# Minibinder variants against an ACT domain-containing protein from Pseudomonadota

Target sequence: MPKDFVVTFVARDRPGLVDLMSEVVTAHGGNWLESRMARLAEKFAGIVRVQAPDDKAEAMADALANLSDHGFRVTVEEARTEETAEAGKVLNLEILGPDQPGIVHEISHCLAEHKVSVEELETSLEDAPFAGGKLFRAALTLHLPAGLSEDSLADALEEIGSAVMVDVTFGTPN

Starting binder sequence: DKRREYLIKLLKINLAKARELIETRGPKKEFYRVYDKLEELLELIKGDKESYRIAKVFIFYHAHLFEESQ

Computed backbone of the complex, before any changes:
């Protein structure tokens, strides 16, 4: 019975970080399943789901944790081996507006109140094309619970958008 | 394309005028003349979806800031 682990890490960005982690996984007969990773500023960070044979799983987890000796800040947690079945609607959301404190909080609070899961959230700042200051952008992939009306969520988010002066646009489902 | 670039330049100029009126707490009448021009430009650039969305939220934002400054 293979075991799954979720690995989170942050390190100073340098070549070879993924190679180091993947080498540990391969050395224990493990498999790299899914992951999300990115560089922000001088850091590289991410989350990885890996799988190992039952007789090698604990050794692999320990070896991954010991990457802390190589400039990683890392955590390793056991997870279920079973994948979640597709459960609800997927909705893409784009937000843009003048950079102001609290935009992410207001949007995420609304999502939490409606029990919407955030699968992915990407944000950026850029120079505003028409005015001084910064343009804030966010792109979200959402999982809606069964029974939640897309229209009711859209209405709630548009109301929040008006309050924090952002444009809220819904994309095509994946 | 050249028309779109020209409209974007006009948006920048008029948003800068709006910002100056906000900072100096300028006359309400003058601000709303600039605001009316911005709304005209917004309608003209409507075919450029990206620019339209950005201009719309920033025009609204400048109106909010002006009202707060009064």
């Amino acid at each position: 019975m293979p075991k799954d682990f979720v690995v989170t890490f942050v390190a100073r960005d340098r070549p070879g970080l993924v190679d180091l982690m993947s080498e540990v996984v391969t050395a224990h007969g493990g498999n790299w399943l899914e992951s999300r990773m990115a560089r922000l500023a001088e850091k590289f960070a991410g989350i990885v789901r890996v799988q190992a044979p039952d007789d090698k799983a604990e050794a692999m987890a320990d070896a991954l944790a010991n990457l802390s000796d190589h400039g990683f800040r890392v955590t390793v947690e056991e997870a279920r081996t079973e994948e979640t079945a597709e459960a609800g609607k997927v909705l893409n959301l784009e937000i843009l507006g003048p950079d102001q404190p609290g935009i992410v909080h207001e949007i995420s609070h609304c999502l939490a109140e409606h029990k919407v899961s955030v699968e992915e959230l990407e944000t950026s700042l850029e120079d505003a094309p028409f005015a001084g200051g910064k343009l804030f952008r966010a792109a979200l992939t959402l999982h809606l619970p069964a029974g939640l009306s897309e229209d009711s969520l859209a209405d709630a988010l548009e109301e929040i958008g008006s309050a924090v002066m952002v444009d809220v646009t819904f994309g095509t489902p994946n | 394309d050249k028309r779109r670039e020209y409209l974007i330049k006009l948006l920048k100029i008029n948003l800068a005028k709006a910002r100056e009126l906000i900072e100096t707490r300028g006359p309400k009448k003058e601000f709303y003349r600039v605001y009316d021009k911005l709304e005209e430009l917004l309608e003209l650039i409507k075919g450029d979806k990206e620019s339209y969305r950005i201009a719309k939220v920033f025009i609204f934002y400048h109106a909010h800031l002006f009202e707060e400054s009064q």

All structures and binding effects here are model predictions, and experiments might show otherwise.

## Helices 1 and 3 of the binder

The first variant combined p.Ile8Leu, p.Arg19Ala, p.Glu50Tyr and p.Phe58Leu. Binder Ile8 had touched target Phe130, Arg19 target Ala131, and Glu50 target Arg137 through a salt bridge; Phe58 lay against target Gly97, Pro98, Ala128, Ala131 and Leu135. Once mutated, the binder was predicted to grip far more loosely than the starting baseline. Leu58 retained only target Leu135, suggesting an underfilled site, although the salt bridge and the Arg19 contact also disappeared.

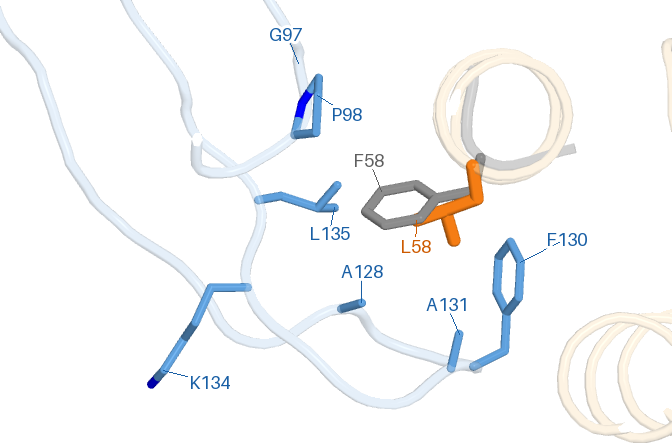
Mutation p.Phe58Leu near target Pro98, Ala128 and Leu135, with the old side chain gray, the new orange and target residues blue. Only one of the repeated predictions is pictured each time, with dashes for its possible hydrogen bonds; a bond that most other predictions lack is treated as absent in the text.

Next came p.Lys12Asp, p.Arg53Gln, p.Phe58Leu and p.Phe60Tyr. Binder Lys12 had touched target Phe130, Phe60 target Met165, and Arg53 had salt-bridged target Glu94 and Asp167. Per the model, these mutations probably impaired recognition severely. No reliable pose emerged, perhaps because neutral glutamine cannot form those bridges and position 58 again lost its ring.

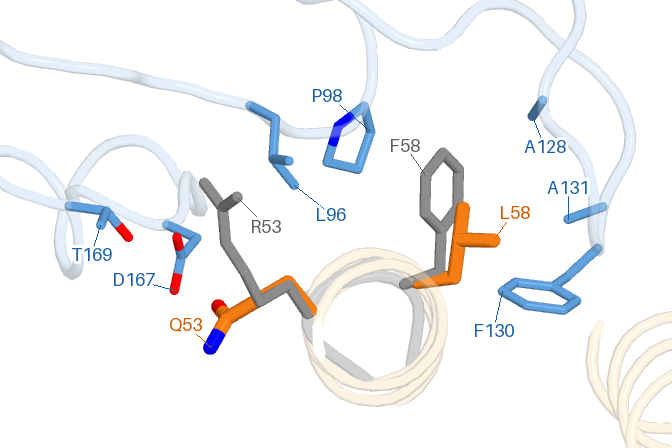
Mutations p.Phe58Leu and p.Arg53Gln, overlaid on the baseline pose, near target Pro98 and Asp167.

Mutations p.Lys29Glu, p.Val57Pro and p.His62Arg replaced a noncontacting lysine, a valine against target Gly97, Pro98, Val166 and Asp167, and a histidine grazing target Ala131. What they produced was tighter predicted binding, and this variant became the baseline. Pro57 kept most of the valine's contacts, while Arg62 hydrogen-bonded to the target's Ala131 backbone. Arginine's reach may have helped, but no mutation was tested alone.

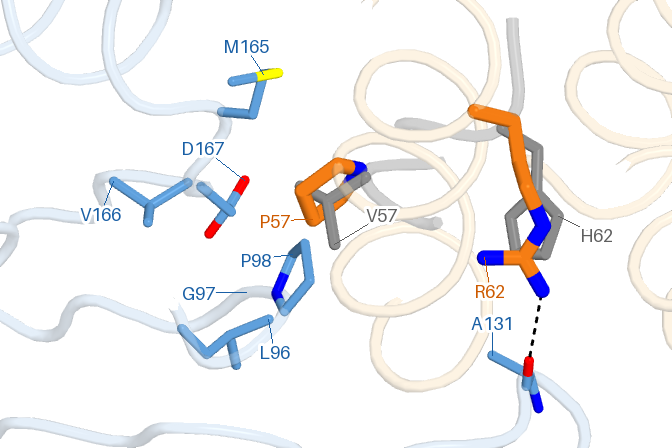
Mutations p.Val57Pro and p.His62Arg near target Gly97, Ala131 and Val166.

## The central face of helix 3

Another variant carried p.Lys12Arg, p.Arg53Lys, p.Ile54Val and p.His64Leu. Besides the Lys12 and Arg53 contacts, these affected Ile54 on target Pro129, Phe130 and Leu135, and His64 on target Met165. So edited, the binder was expected to bind much less strongly, and it lacked a dependable pose. Lysine preserves charge but not arginine's branched hydrogen-bonding group, and valine offers less packing surface; either could have mattered.

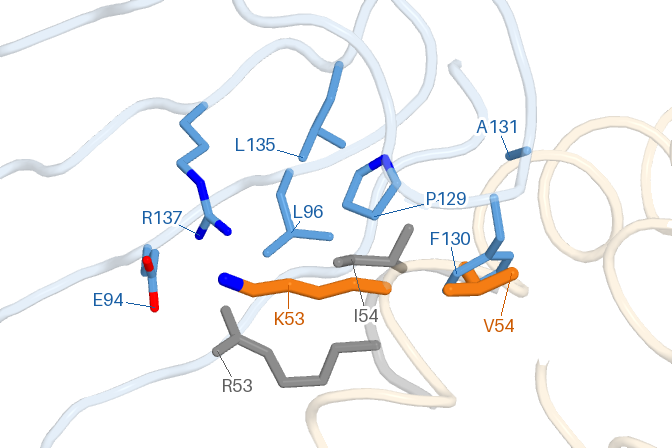
Mutations p.Arg53Lys and p.Ile54Val, overlaid on the baseline pose, near target Glu94 and Pro129.

Mutations p.Leu15Ile, p.Arg19Tyr, p.Phe58Trp and p.Tyr61Val followed. Alongside Phe58, binder Leu15 had packed against target Phe130 and Ala131, Arg19 had brushed target Gly132 and Gly133, and Tyr61 had covered target Pro98, Gln100 and Met165. The variant showed far poorer predicted binding and could not be placed confidently. Tryptophan may have crowded its site while valine left Tyr61's patch uncovered.

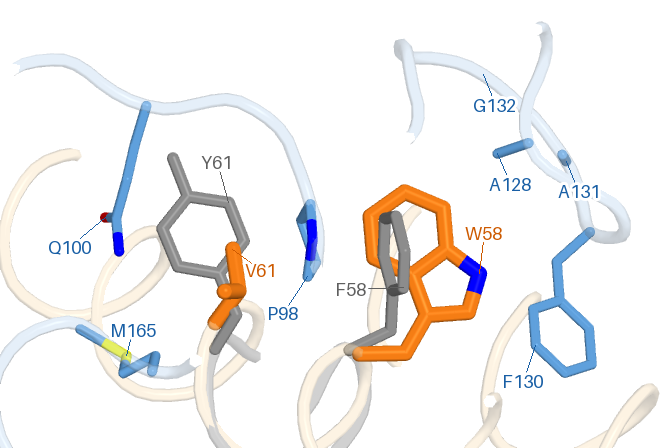
Mutations p.Phe58Trp and p.Tyr61Val near target Pro98, Gln100 and Met165.

## The target's Phe130 loop

Mutations p.Leu15Phe, p.Glu50His and p.Arg62Ile altered the leucine on target Phe130, a glutamate now without steady contact, and the arginine bonded to target Ala131. Once they were made, the modelled grip was about as tight as before, and the baseline was retained. Phe15 kept leucine's partners, His50 found none, and Ile62 lost the hydrogen bond. That bond was apparently dispensable, or its loss was offset.

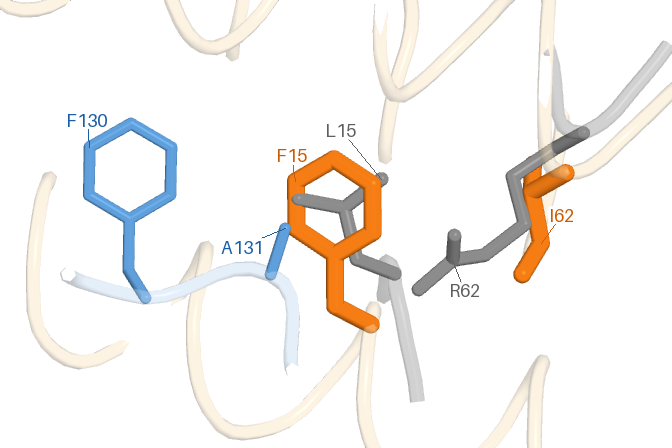
Mutations p.Leu15Phe and p.Arg62Ile beside target Phe130 and Ala131.

Mutation p.Leu15Phe was then joined by p.Arg19Glu, p.Glu50Tyr and p.Phe60Ala. Binder Arg19 and Phe60 had only skimmed the target's Gly132–Gly133 and Met165, respectively, and Glu50 was unengaged. Per the model, the combination probably enhanced recognition, and it became the baseline. Phe15 packed against target Phe130 and Ala131, Tyr50 grazed target Leu96, Glu126 and Leu135, Ala60 brushed target Met165, and Glu19 lacked a partner. These modest changes did not clearly explain the gain.

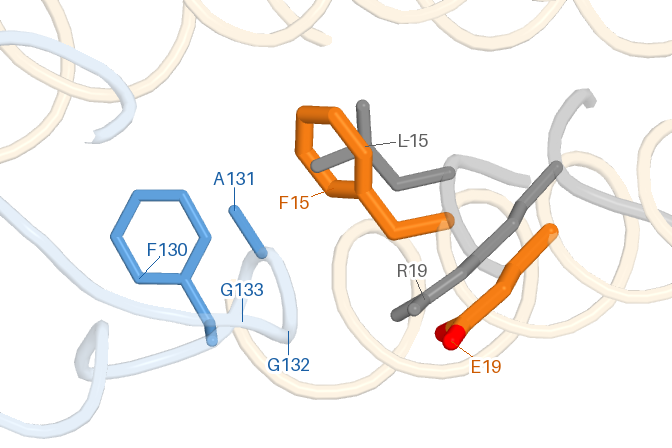
Mutations p.Leu15Phe and p.Arg19Glu beside target Phe130 through Gly133.

## The target's strands and Met165

Mutations p.Arg53Tyr, p.Ala55Phe and p.Tyr61Phe changed the salt-bridging arginine, an alanine against target Phe130, and the tyrosine near target Gln100. What they produced was much weaker computed binding, with no trustworthy pose. Lost charge pairing, crowding of target Phe130 and the missing hydroxyl were all plausible causes.

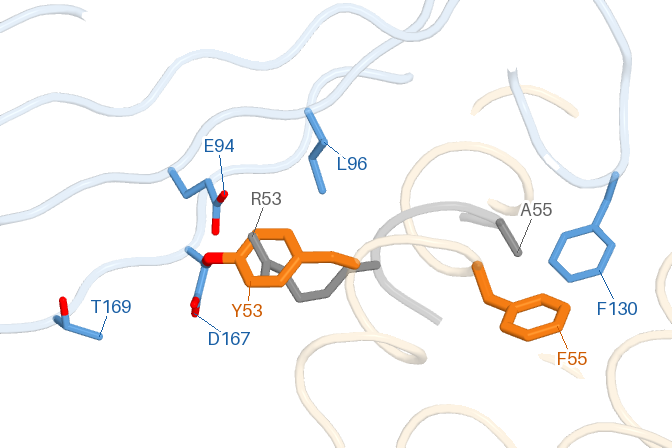
Mutations p.Arg53Tyr and p.Ala55Phe near target Glu94, Phe130 and Asp167.

The next set was p.Tyr50Gln, p.Pro57Ile, p.Phe58Arg and p.Tyr61Val. Binder Tyr50 had made glancing contacts, Pro57 rested on target Gly97 and Val166, and Phe58 and Tyr61 flanked target Pro98. With these mutations, the binder was predicted to bind far less strongly. Its placement was uncertain, but a charge in Phe58's largely nonpolar site was likely costly.

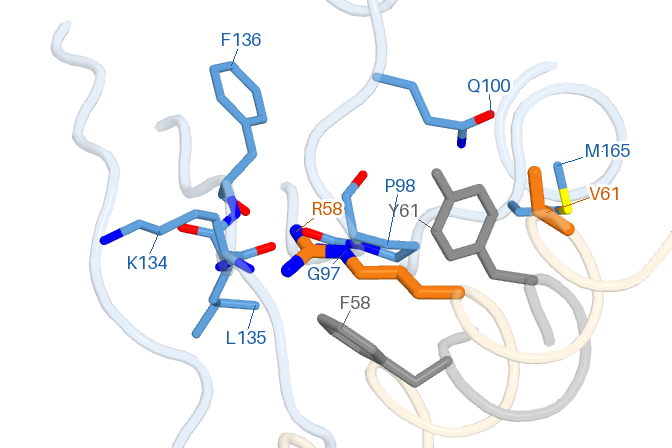
Mutations p.Phe58Arg and p.Tyr61Val, overlaid on the baseline pose, near target Pro98 and Leu135.

Mutations p.Leu11His, p.Ile54Met and p.Ala60Arg replaced two side chains packed on target Phe130 and one grazing target Met165. The variant showed much poorer modelled binding and no settled pose. Polar histidine and flexible methionine may have enclosed the target's ring less well.

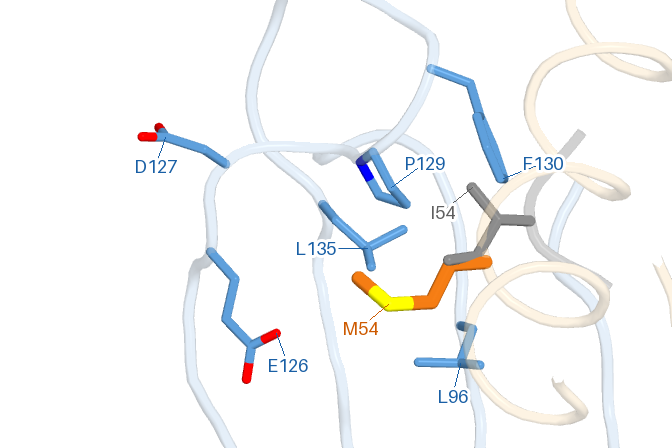
Mutation p.Ile54Met near target Pro129, Phe130 and Leu135.

Mutations p.Arg53Tyr, p.Ile54Gln, p.Tyr61Ser and p.His64Phe spanned helix 3, whose original residues touched target Asp167, Phe130, Pro98 and Met165, respectively. Once they were made, the predicted grip was far looser than the baseline's. No convincing complex formed, possibly because both charge pairing and nonpolar packing were sacrificed.

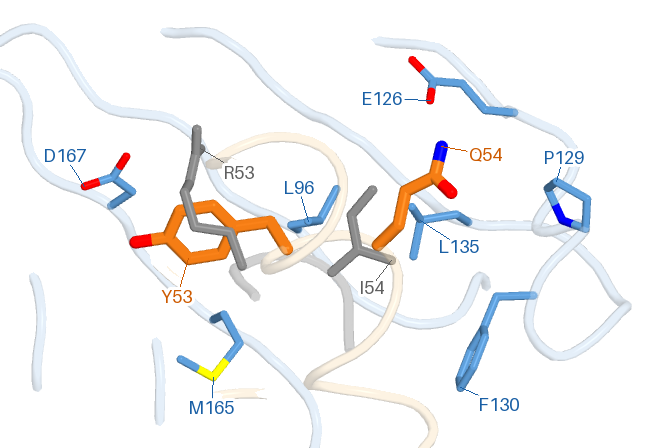
Mutations p.Arg53Tyr and p.Ile54Gln near target Leu96, Phe130 and Asp167.

Mutations p.Lys28Glu and p.Glu67Lys, at noncontacting positions, accompanied p.Pro57Val and p.His64Tyr, where proline had touched target Gly97 and Val166 and histidine target Met165. Per the model, they probably impaired recognition greatly. Val57 met target Leu96, Gly97 and Met165, Tyr64 lay on target Ser162, and binder Arg53 lost its hydrogen bond to target Thr169. This suggested a shifted helix, although valine had been accommodated in the starting design.

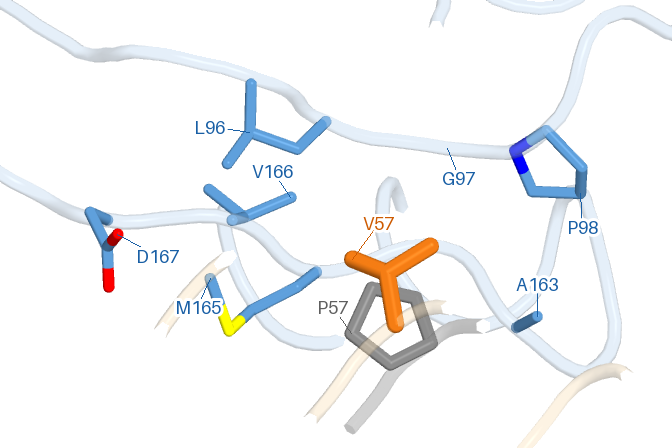
Mutation p.Pro57Val near target Leu96, Gly97 and Met165.

Mutations p.Leu11Pro, p.Pro57His, p.Tyr61Leu and p.His64Met affected packing on target Phe130, Gly97, Pro98 and Met165, respectively. What they produced was far weaker predicted binding without a credible pose. Proline may have disrupted helix 1, and histidine may have been too bulky against target Gly97.

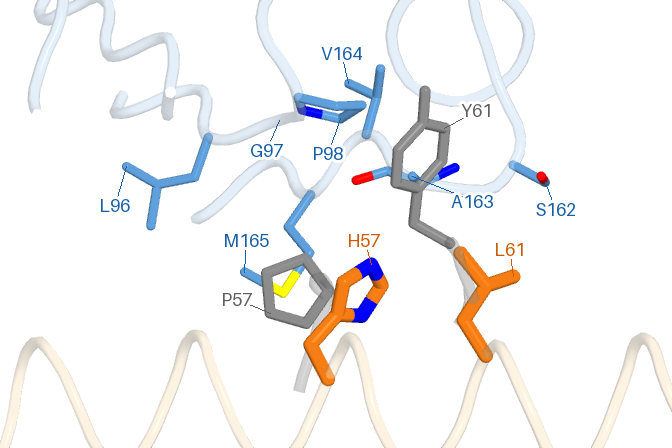
Mutations p.Pro57His and p.Tyr61Leu near target Gly97, Pro98 and Met165.

Mutations p.Glu29Lys, p.Tyr50Glu and p.Pro57Val restored starting residues, alongside p.Tyr61Lys. Binder Glu29 had been unengaged and Tyr50 nearly so, whereas Pro57 and Tyr61 covered target Gly97 and Pro98. So edited, the binder was expected to bind much less strongly, and its pose was unresolved. Losing the ring at position 61, the only change beyond reversion, was a reasonable suspect.

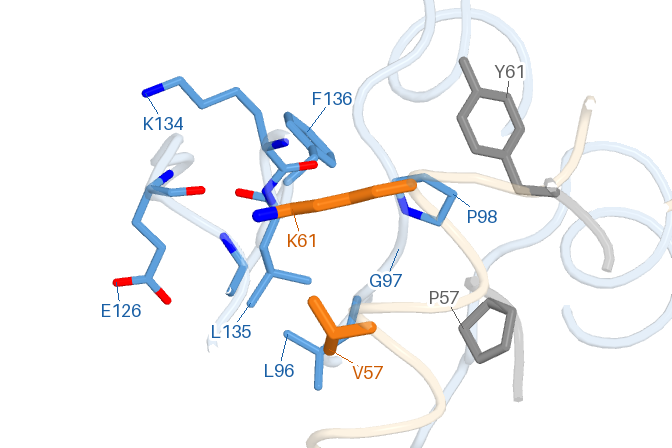
Mutations p.Pro57Val and p.Tyr61Lys, overlaid on the baseline pose, near target Gly97 and Pro98.

## The loop backbone and neighbouring contacts

Mutations p.Leu10Gln, p.Glu19Arg and p.Glu23Ala changed helix 1 residues that had no steady target contact. The variant showed better predicted binding and became the baseline. The restored Arg19 hydrogen-bonded to the target's Ala131 backbone and packed on target Gly132, while Gln10 and Ala23 remained unengaged. The bond possibly helped here, although an earlier variant had improved while losing this arginine.

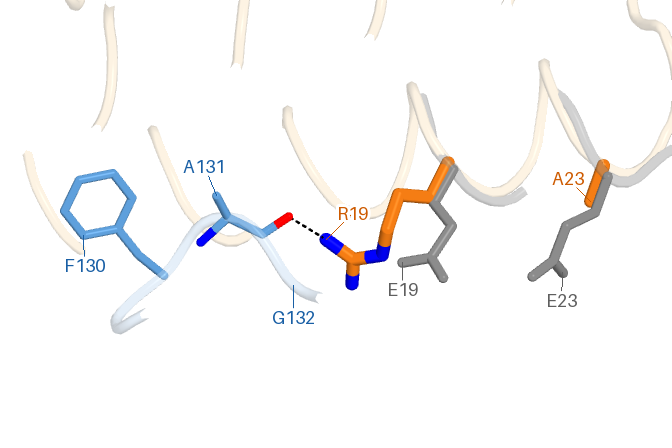
Mutations p.Glu19Arg and p.Glu23Ala with target Phe130, Ala131 and Gly132.

Mutations p.Arg3Leu, p.Ser51Ala and p.Arg62Tyr replaced a noncontacting arginine, a serine on target Phe130, and an arginine bonded to the target's Ala131 and Gly132 backbone. Once they were made, the modelled grip was looser than the baseline's. Ala51 and Tyr62 preserved those interactions, and binder Pro57 merely lost touch with target Asp167, so the contacts offered little explanation.

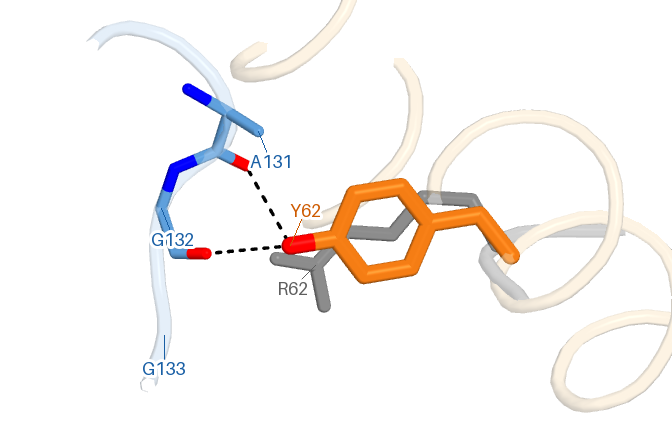
Mutation p.Arg62Tyr beside target Ala131, Gly132 and Gly133.

Mutations p.Phe15Ile, p.Arg53Glu and p.Pro57Val altered the ring on target Phe130, the arginine bridging target Glu94 and Asp167, and the proline on target Gly97. Per the model, they probably impaired recognition severely. No reliable pose was found; glutamate would likely have repelled both target carboxylates.

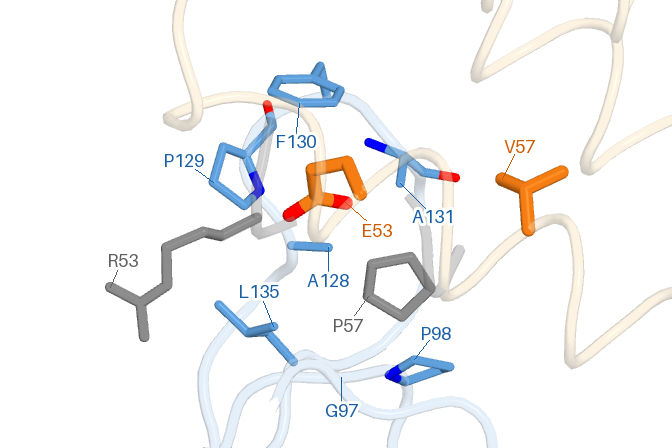
Mutations p.Arg53Glu and p.Pro57Val, overlaid on the baseline pose, with target Gly97, Pro98 and Leu135.

Mutations p.Ile8Val, p.Leu11Asp and p.Ile54Leu each changed a side chain packed against target Phe130. What they produced was much weaker computed binding, with no dependable placement. Aspartate beside that nonpolar ring was a likely liability, though the subtler substitutions may have contributed.

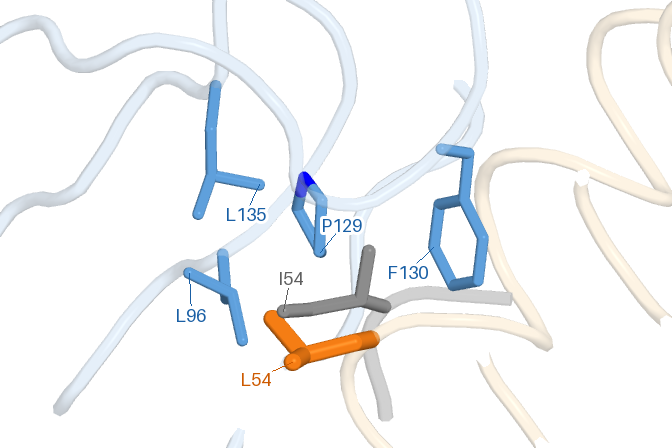
Mutation p.Ile54Leu near target Pro129, Phe130 and Leu135.

## Interface preferences

The best design was the baseline established by p.Leu10Gln, p.Glu19Arg and p.Glu23Ala. It also retained p.Leu15Phe, p.Lys29Glu, p.Glu50Tyr, p.Val57Pro, p.Phe60Ala and p.His62Arg, and was predicted to bind far better than the start, with a confidently modelled interface.

Its sequence: DKRREYLIKQLKINFAKARELIATRGPKEEFYRVYDKLEELLELIKGDKYSYRIAKPFIAYRAHLFEESQ

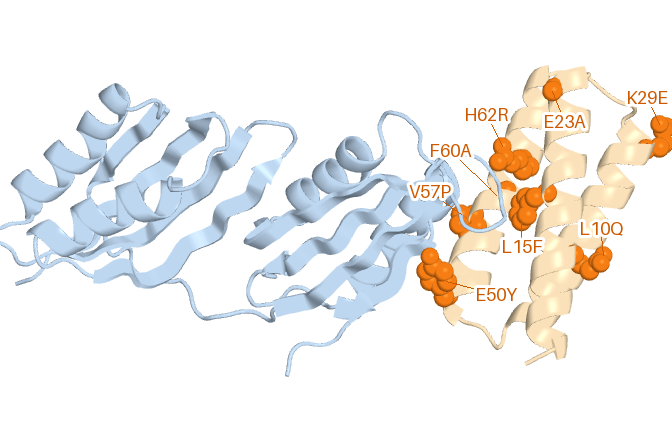
The whole complex, target pale blue and binder pale orange, with side chains differing from the start as orange spheres.

The predictions favored enclosing target Phe130 with nonpolar binder residues Ile8, Leu11, Phe15 and Ile54, beside small Ser51 and Ala55. On helix 3, they favored Arg53 against target Glu94 and Asp167, compact Pro57 over target Gly97, aromatic Phe58 and Tyr61 around target Pro98, and His64 on target Met165. Binder Arg19 and Arg62 supplied hydrogen bonds to the loop backbone but appeared less essential, and position 60 needed no ring.

The predictions argued against polar or charged groups in the nonpolar sites, and against replacing binder Leu11, Arg53, Ile54, Phe58 or Tyr61. Every variant altering one of these fared far worse, although accompanying mutations always left the individual effects uncertain.